Researcher: The target is a ribosomal protein/NADH dehydrogenase domain-containing protein from Triparma, possibly just one domain of it, and the binder is a 69-residue minibinder.

Target sequence: MPHWPSKTVSTRLIKYISSVKISYNPFLPSPSDPKHSRGVREFESRLGAPRYKVSNPSLQITRDVHNRVWEGEGGNVKVTFVNGDVMELKGWKGKVGEIEDEVFRRAEDIEFDYEKQGKSVE

Starting binder: SEEDAGLSPEEREAKRRMQMQSLRAMIQEDLEEKRRVEEAGDEDAEDRVIFPDSYIQDHRKMLAELAAQ

Predicted complex (target, then binder):
Amino acid sequence: MPHWPSKTVSTRLIKYISSVKISYNPFLPSPSDPKHSRGVREFESRLGAPRYKVSNPSLQITRDVHNRVWEGEGGNVKVTFVNGDVMELKGWKGKVGEIEDEVFRRAEDIEFDYEKQGKSVE
Amino acid sequence: SEEDAGLSPEEREAKRRMQMQSLRAMIQEDLEEKRRVEEAGDEDAEDRVIFPDSYIQDHRKMLAELAAQ
């Protein structure tokens, strides 16, 4: 299945991401959807692609697998960008592609801002 | 939110069993998704890193730890 953005675009845009923290609770006693955090977990898995390590060796990826019932269903994603912006998805039950769309679209906005300022990520 | 306070021993055990079932179901679904992705093929082998074995084993270890309580 093709995904947005293209590999060339995502490999460029990953340079604008400093860290990604994900968390989820696999121990919920009665989840309404058995796939409730899958999108978040797939997103973290995809960030392991070798092209990202080459493009952005400083990228920090953290996984918190917890049993805090009060956080509920879905997964959490916190993305910190190179300019200090933070994007947060909480209780996310959507698909991995939707996460990628949100994250990389934000990275593209930051790239545009850097270009306007004559600033370089590297 | 209020669920953890005041649970009887029987209620705690039932909760533990449901937690194990939830984790077991997640592991099974992740394995099914991994199999589906691997069988469908991928335009780029570099993007086939989905639920590596260490990730699955981490969850299996958590299941075993919960079972041992």

How does it sit?

Modeller: All structures and binding effects here are predicted from modelled interfaces, not measured. The binder uses two helices. On the first, Leu23 and Met26 lie against the target's Pro26, while Glu29, Asp30 and Glu33 pair with the target's Arg38 or Arg41. On the second, Tyr55 and His59 meet the target's Arg41 and Tyr24 respectively, and Met62 and Leu66 cover its Phe27.

Researcher: What happens with L23W and D58Y?

Modeller: Predicted binding is weaker. Binder Leu23 rests on the target's Pro26 and Phe27 in the parent sequence, and binder Asp58 forms a salt bridge with target Arg63. The design has no reliable placement, so crowding by the two aromatic rings is only a guess.

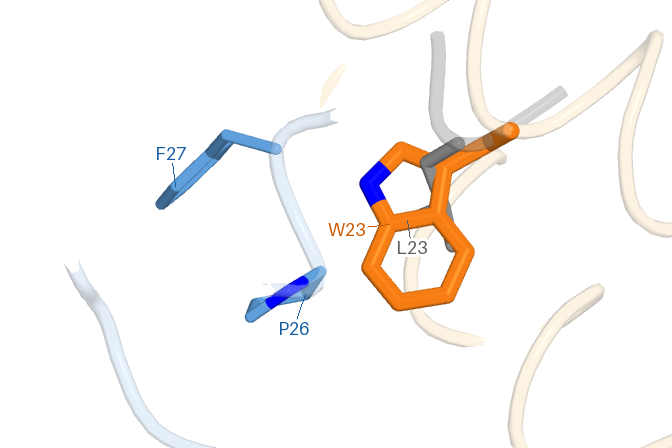
L23W beside target Pro26 and Phe27, with the old side chain gray, the new one orange and target residues blue. These views use one predicted model apiece and draw its polar contacts as dashes; only those that persist from model to model count as bonds in the text.

Researcher: And D30L with Y55L?

Modeller: This design has weaker predicted binding, and its position is uncertain. Leucine cannot replace the salt bridge from binder Asp30 to target Arg41, and it offers less surface than the binder's Tyr55 ring lays against target Arg41 and Arg63. Either change could be responsible.

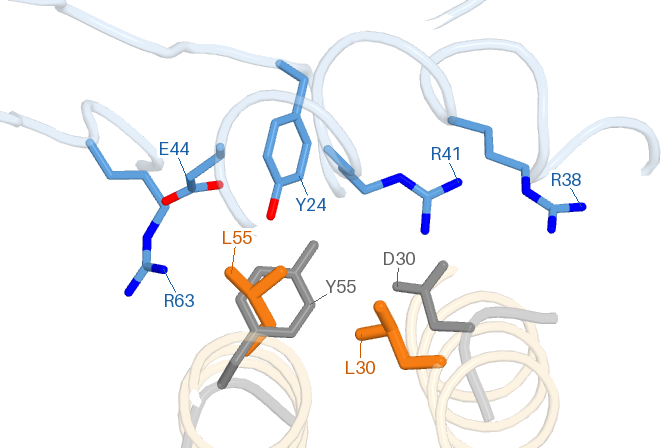
Y55L and D30L near target Tyr24, Arg38, Arg41, Glu44 and Arg63.

Researcher: What about M26Q, D44N and D58N?

Modeller: Predicted binding weakens. The binder's Met26, against target Pro26 and Arg41, turns polar, and its Asp44 and Asp58 lose the charges that pair with target Lys7 and Arg63. No dependable pose emerges to separate these effects.

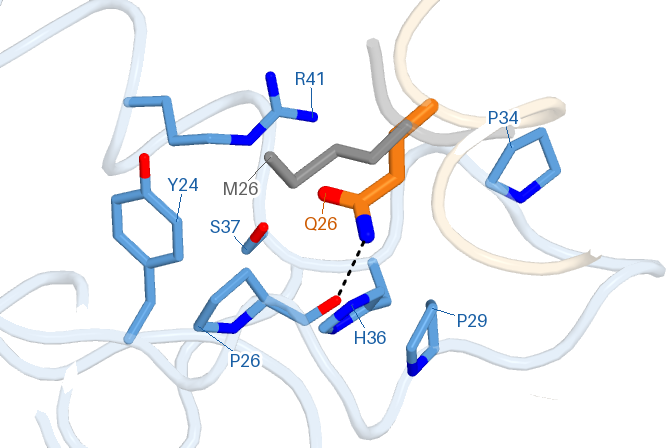
M26Q near target Tyr24, Pro26, Pro34 and Arg41.

Researcher: How do M18W and E29D fare?

Modeller: Predicted binding is stronger, and this becomes the parent sequence. On the binder's first helix, Trp18 lies along target Ser30 and Pro31, where methionine met Pro29 and Ser30. The shorter Asp29 keeps the salt bridge to target Arg38 and adds one to Lys35. Aromatic rings suit proline surfaces and acids suit this basic patch, so either edit may help.

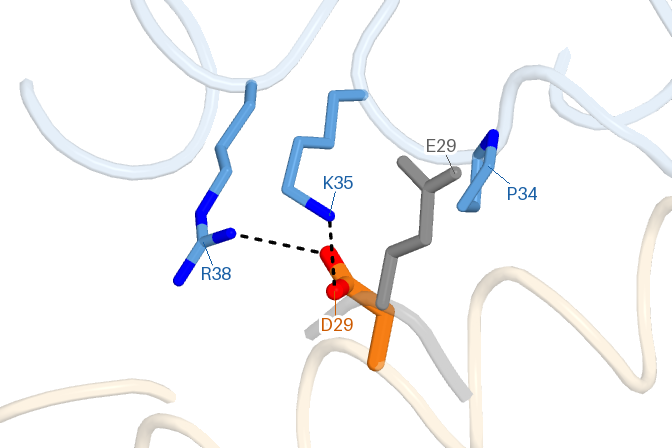
E29D with target Pro34, Lys35 and Arg38.

Researcher: What do Q21A and F51V do?

Modeller: They make predicted binding weaker. In the parent sequence, binder Gln21 touches target Pro31, and binder Phe51 leans on target Arg41 and Glu42, with a backbone hydrogen bond to Ser45. Both edits remove bulk, but the placement is too uncertain to show which matters.

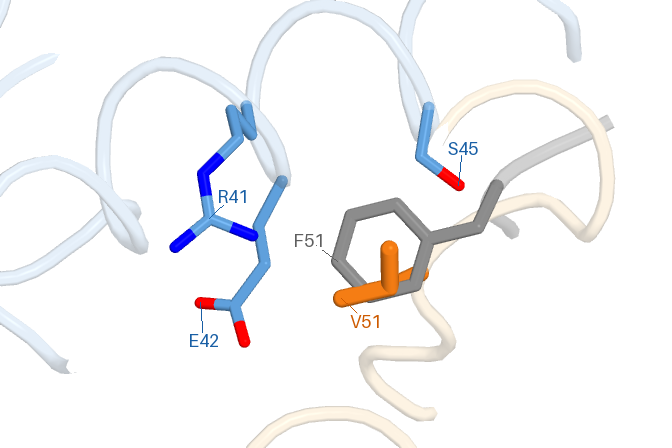
F51V near target Arg41, Glu42 and Ser45.

Researcher: And L23N, D30N and E43Q?

Modeller: Predicted binding is far weaker, with no settled pose. Binder position 23 turns polar beside the target's nonpolar Pro26 and Phe27, and position 30 loses its charge opposite target Arg41. Both seem likelier causes than the change at binder Glu43, which has no consistent partner in the parent sequence.

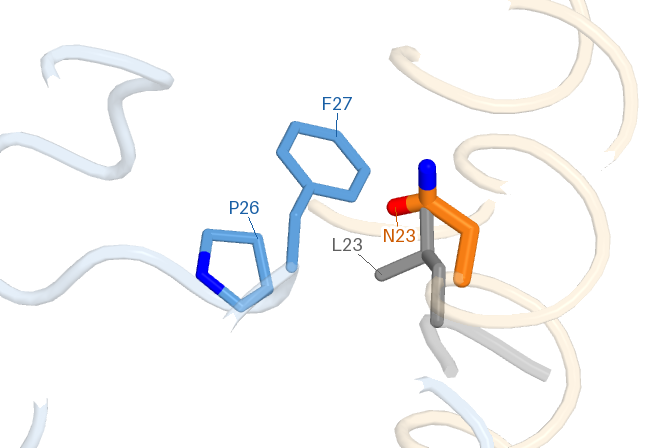
L23N beside target Pro26 and Phe27.

Researcher: What does R48E do by itself?

Modeller: It gives weaker predicted binding. Binder Arg48, on the second helix, has no regular contact, whereas glutamate reaches target Lys7 and forms a salt bridge with Arg51. That looks favorable, so the contacts do not explain the result.

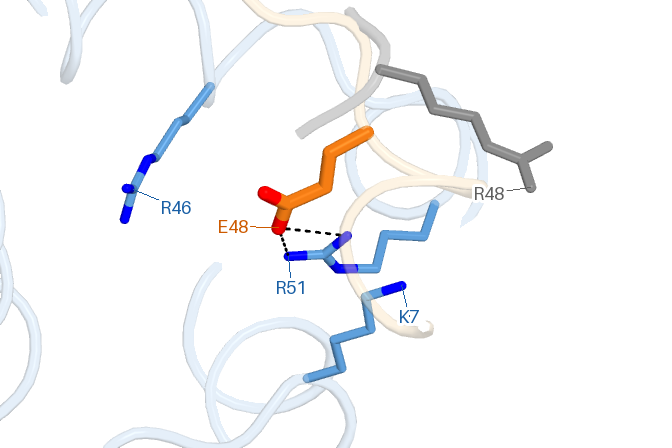
R48E near target Lys7, Arg46 and Arg51.

Researcher: And R48E together with S22A?

Modeller: Again, predicted binding is weaker. Binder Glu48 pairs with target Arg51, but Ala22 does not hold the contacts serine makes with target Phe27 and Pro31. Binder Met26 also leaves target Tyr24, suggesting a looser first helix in this design.

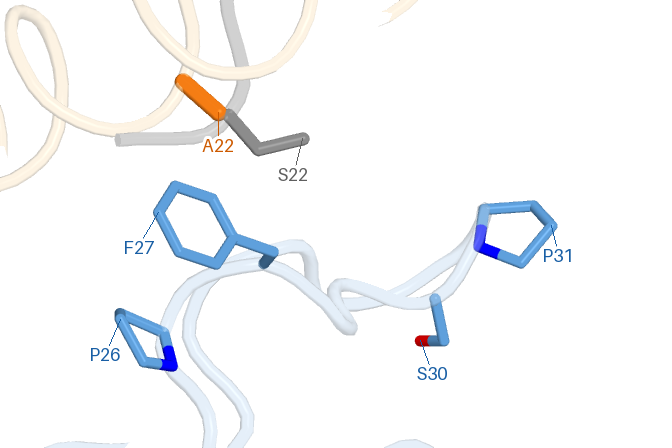
S22A near target Pro26, Phe27, Ser30 and Pro31.

Researcher: What about M26I, R48E and D58L?

Modeller: Stronger predicted binding results, and all three edits carry forward. Binder Ile26 keeps target Pro26 and trades Tyr24 and Arg41 for Pro34, setting a branched nonpolar side chain against two prolines. Binder Glu48 again meets target Lys7 and Arg51. Binder Leu58 gives up the salt bridge and only grazes target Tyr24, Arg63 and Val65, while binder Tyr55 gains target Tyr24. Since R48E alone is unfavorable, the benefit probably needs one or both of the other edits.

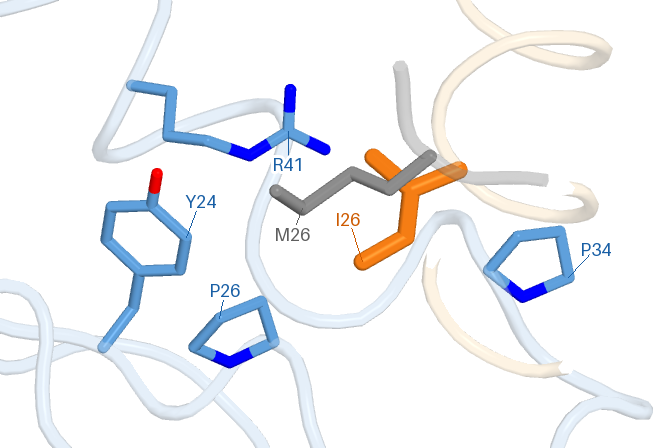
M26I with target Tyr24, Pro26, Pro34 and Arg41.

Researcher: How about A45Y and M62G?

Modeller: Predicted binding becomes much weaker. Binder Tyr45 finds target Arg46, where alanine had no partner, but Gly62 loses methionine's contacts with target Phe27 and Val65. Glycine leaves those nonpolar groups less covered and tends to destabilize helices, making it the likelier cause.

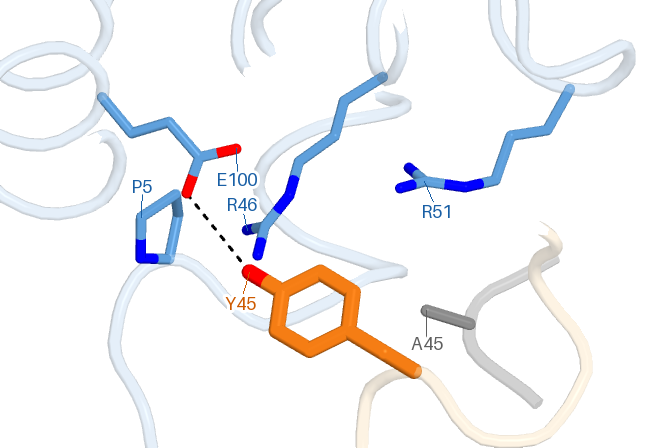
A45Y near target Pro5, Arg46, Arg51 and Glu100, with the old binder overlaid on the new pose.

Researcher: And E33S with V49Y?

Modeller: The pair weakens predicted binding. Binder Ser33 escapes glutamate's repulsion from target Glu42 but forfeits the salt bridge to Arg38. Binder Val49 fits against target Ser45, Gly48 and Ala49, whereas tyrosine makes no lasting contact, perhaps being too large. New hydrogen bonds from binder Ser54 and Tyr55 to target Arg63 apparently do not compensate.

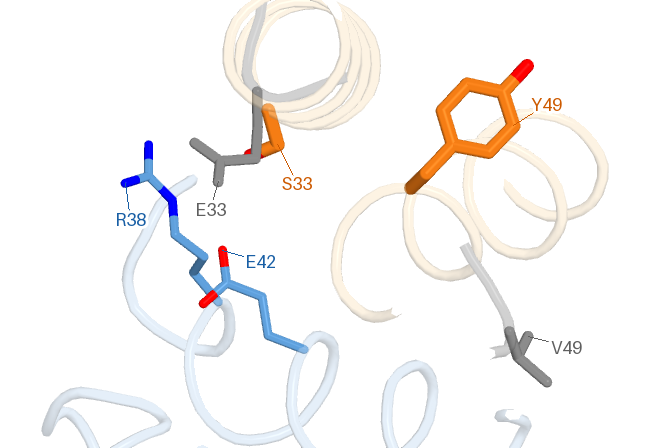
V49Y and E33S with target Arg38 and Glu42, the old binder overlaid on the new pose.

Researcher: What comes of S22A with P52I?

Modeller: Predicted binding is stronger, making this the parent sequence. Binder Ala22 loses serine's hydrogen bond to the backbone of target Pro26, but touches Phe27 and Pro31. Binder Ile52 merely brushes target Ser45, where proline had no regular contact. Salt bridges appear from binder Asp29 to target Arg41 and binder Asp42 to target Lys7, while binder Glu48 loses its own. Removing a proline may let the second helix settle differently. S22A also appears in a design with weaker predicted binding, so its own contribution is unclear.

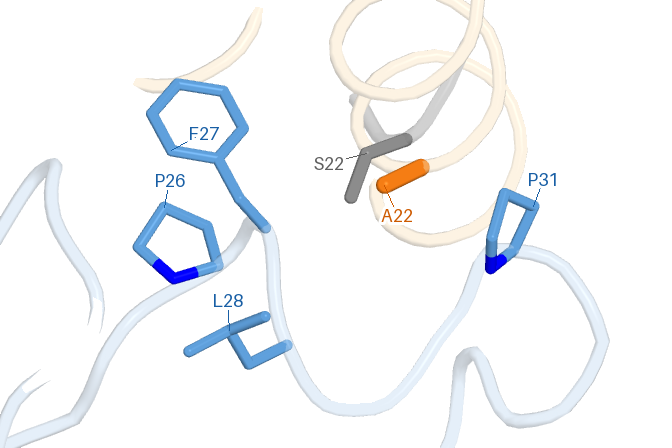
S22A near target Pro26, Phe27, Leu28 and Pro31.

Researcher: What about E33K and L58P?

Modeller: Predicted binding is far weaker, and the binder cannot be placed reliably. Lysine at binder position 33 might relieve repulsion from target Glu42, but brings positive charge near Arg38. Proline replaces binder Leu58, which now touches target Val65, and could disrupt the second helix.

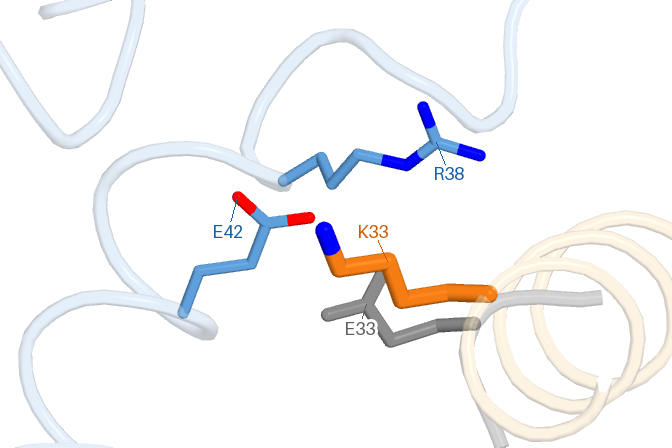
E33K near target Arg38 and Glu42.

Researcher: And L23K with E33R?

Modeller: Here too, predicted binding is much weaker. Binder Lys23 keeps leucine's contacts with target Pro26 and Phe27 and hydrogen bonds to the Pro26 backbone, but puts a charge by a nonpolar patch. Binder Arg33 touches target Glu42 and hydrogen bonds to Ser45, yet swaps repulsion from Glu42 for repulsion from Arg41. Either positive charge may cost more than the hydrogen bonds return.

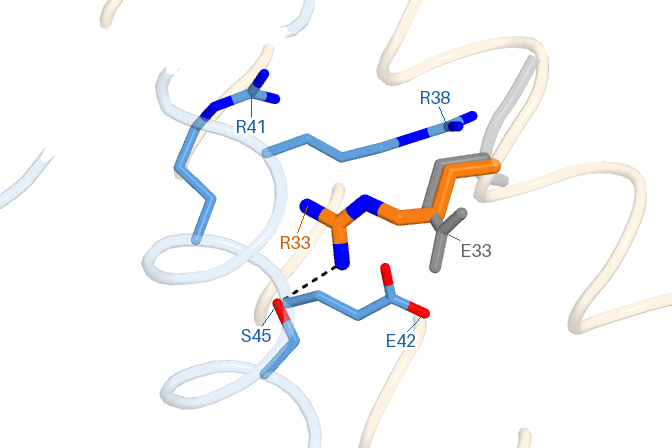
E33R among target Arg38, Arg41, Glu42 and Ser45.

Researcher: What does F51V do alone?

Modeller: It makes predicted binding stronger and is carried forward. Binder Phe51 now sits against target Glu44, Ser45 and Gly48, and valine keeps the first two. Binder Glu48 gains target Ser45, and binder Met62 gains target Val65, so a smaller side chain may let the second helix seat better. The earlier design containing F51V also has Q21A and a different parent sequence, with the ring facing other residues, so context may matter.

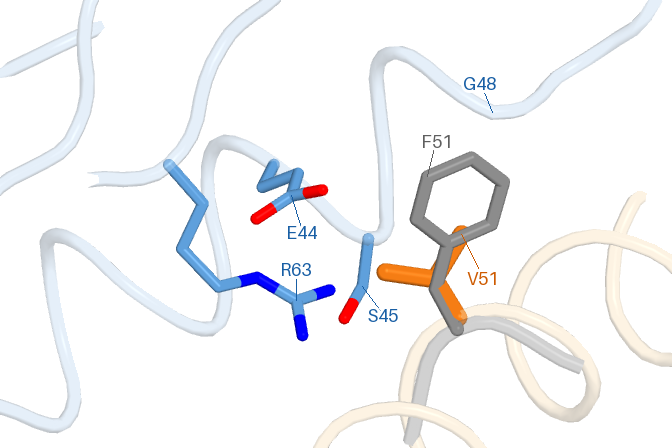
F51V with target Glu44, Ser45, Gly48 and Arg63.

Researcher: How do I26L and Y55P fare?

Modeller: They leave predicted binding far weaker. Binder Leu26 keeps target Pro26 and exchanges Arg41 for Pro34, a modest change. Binder Pro55 still touches target Arg41 and Glu44, but loses tyrosine's contact with Tyr24 and its hydrogen bonds to Glu44 and Arg63. The binder's Asp42 and Glu43 also lose target Lys7. Replacing a well-connected ring with a helix breaker is the more plausible cause.

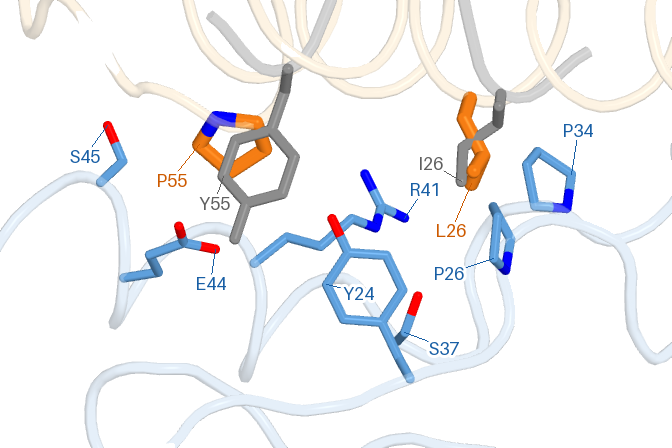
Y55P and I26L near target Tyr24, Pro26, Pro34, Arg41 and Glu44.

Researcher: And D4N, Q21A and E38Q?

Modeller: Predicted binding is essentially unchanged, and the parent sequence stays. Binder positions 4 and 38 have no consistent target contact before or after. Binder Ala21 touches target Pro31 as glutamine does, so the longer side chain seems dispensable here.

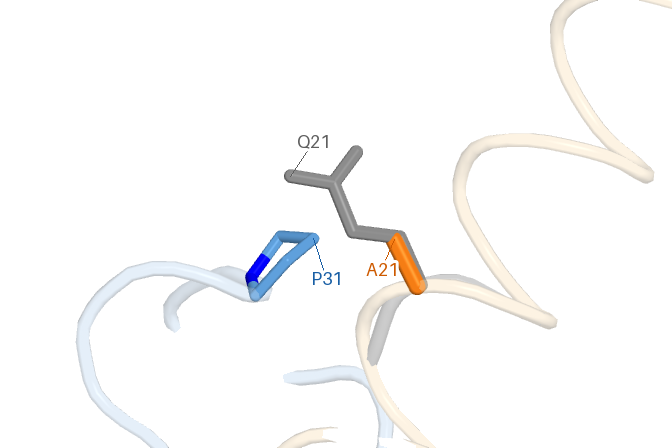
Q21A beside target Pro31.

Researcher: What about A22S, D42G and V51F?

Modeller: Much weaker predicted binding follows. Binder Ser22 keeps target Phe27 but loses Pro31, and Gly42, in the binder's connecting loop, drops the salt bridge to target Lys7. Binder Phe51 regains target Gly48, while binder Glu48 loses target Ser45. Restoring phenylalanine undoes an edit that is favorable alone, though the other two may add to the loss.

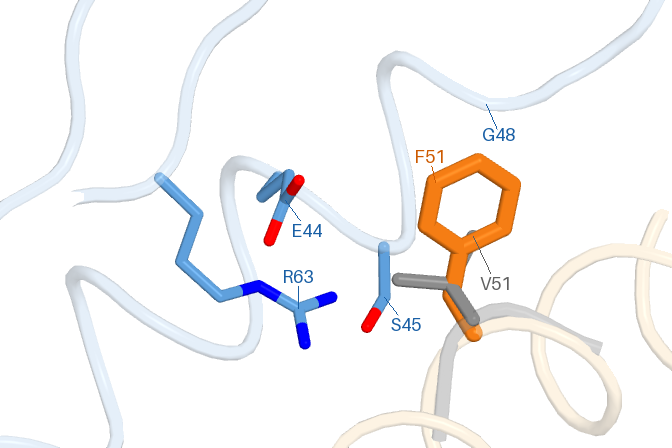
V51F with target Glu44, Ser45, Gly48 and Arg63.

Researcher: Which design is best overall?

Modeller: The one carrying M18W, S22A, M26I, E29D, R48E, F51V, P52I and D58L. Its predicted binding is far stronger than the starting design's, and its interface is modelled with confidence.

Its sequence: SEEDAGLSPEEREAKRRWQMQALRAIIQDDLEEKRRVEEAGDEDAEDEVIVIDSYIQLHRKMLAELAAQ

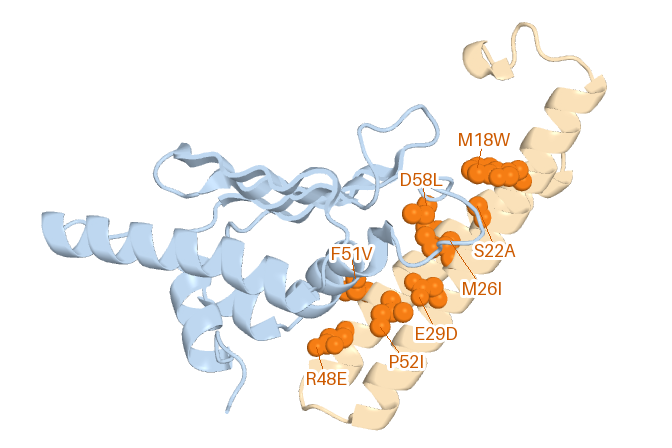
The final complex, with the target pale blue, the binder pale orange and side chains that differ from the start as orange spheres.

Researcher: What does this target want from a binder?

Modeller: The predictions favor nonpolar cover for the target's Pro26, Phe27 and Pro31, supplied by binder Trp18, Ala22, Leu23, Ile26, Met62 and Leu66. They favor acids facing its basic residues: binder Asp29 and Asp30 at target Arg38 and Arg41, and binder Asp42, Glu43 and Asp44 at target Lys7. On the binder's second helix, they favor a compact valine at 51 and a tyrosine at 55 that can both lie against the target and hydrogen bond to its Glu44 and Arg63.

Designs fare worse with proline or glycine in that helix, bulky or polar replacements at binder position 23, loss of the acid at 30, or positive charge at 33. Those lessons come from combined edits, so they are tentative. An added salt bridge alone does not ensure stronger predicted binding, and the same edit can fare differently as its neighbors change.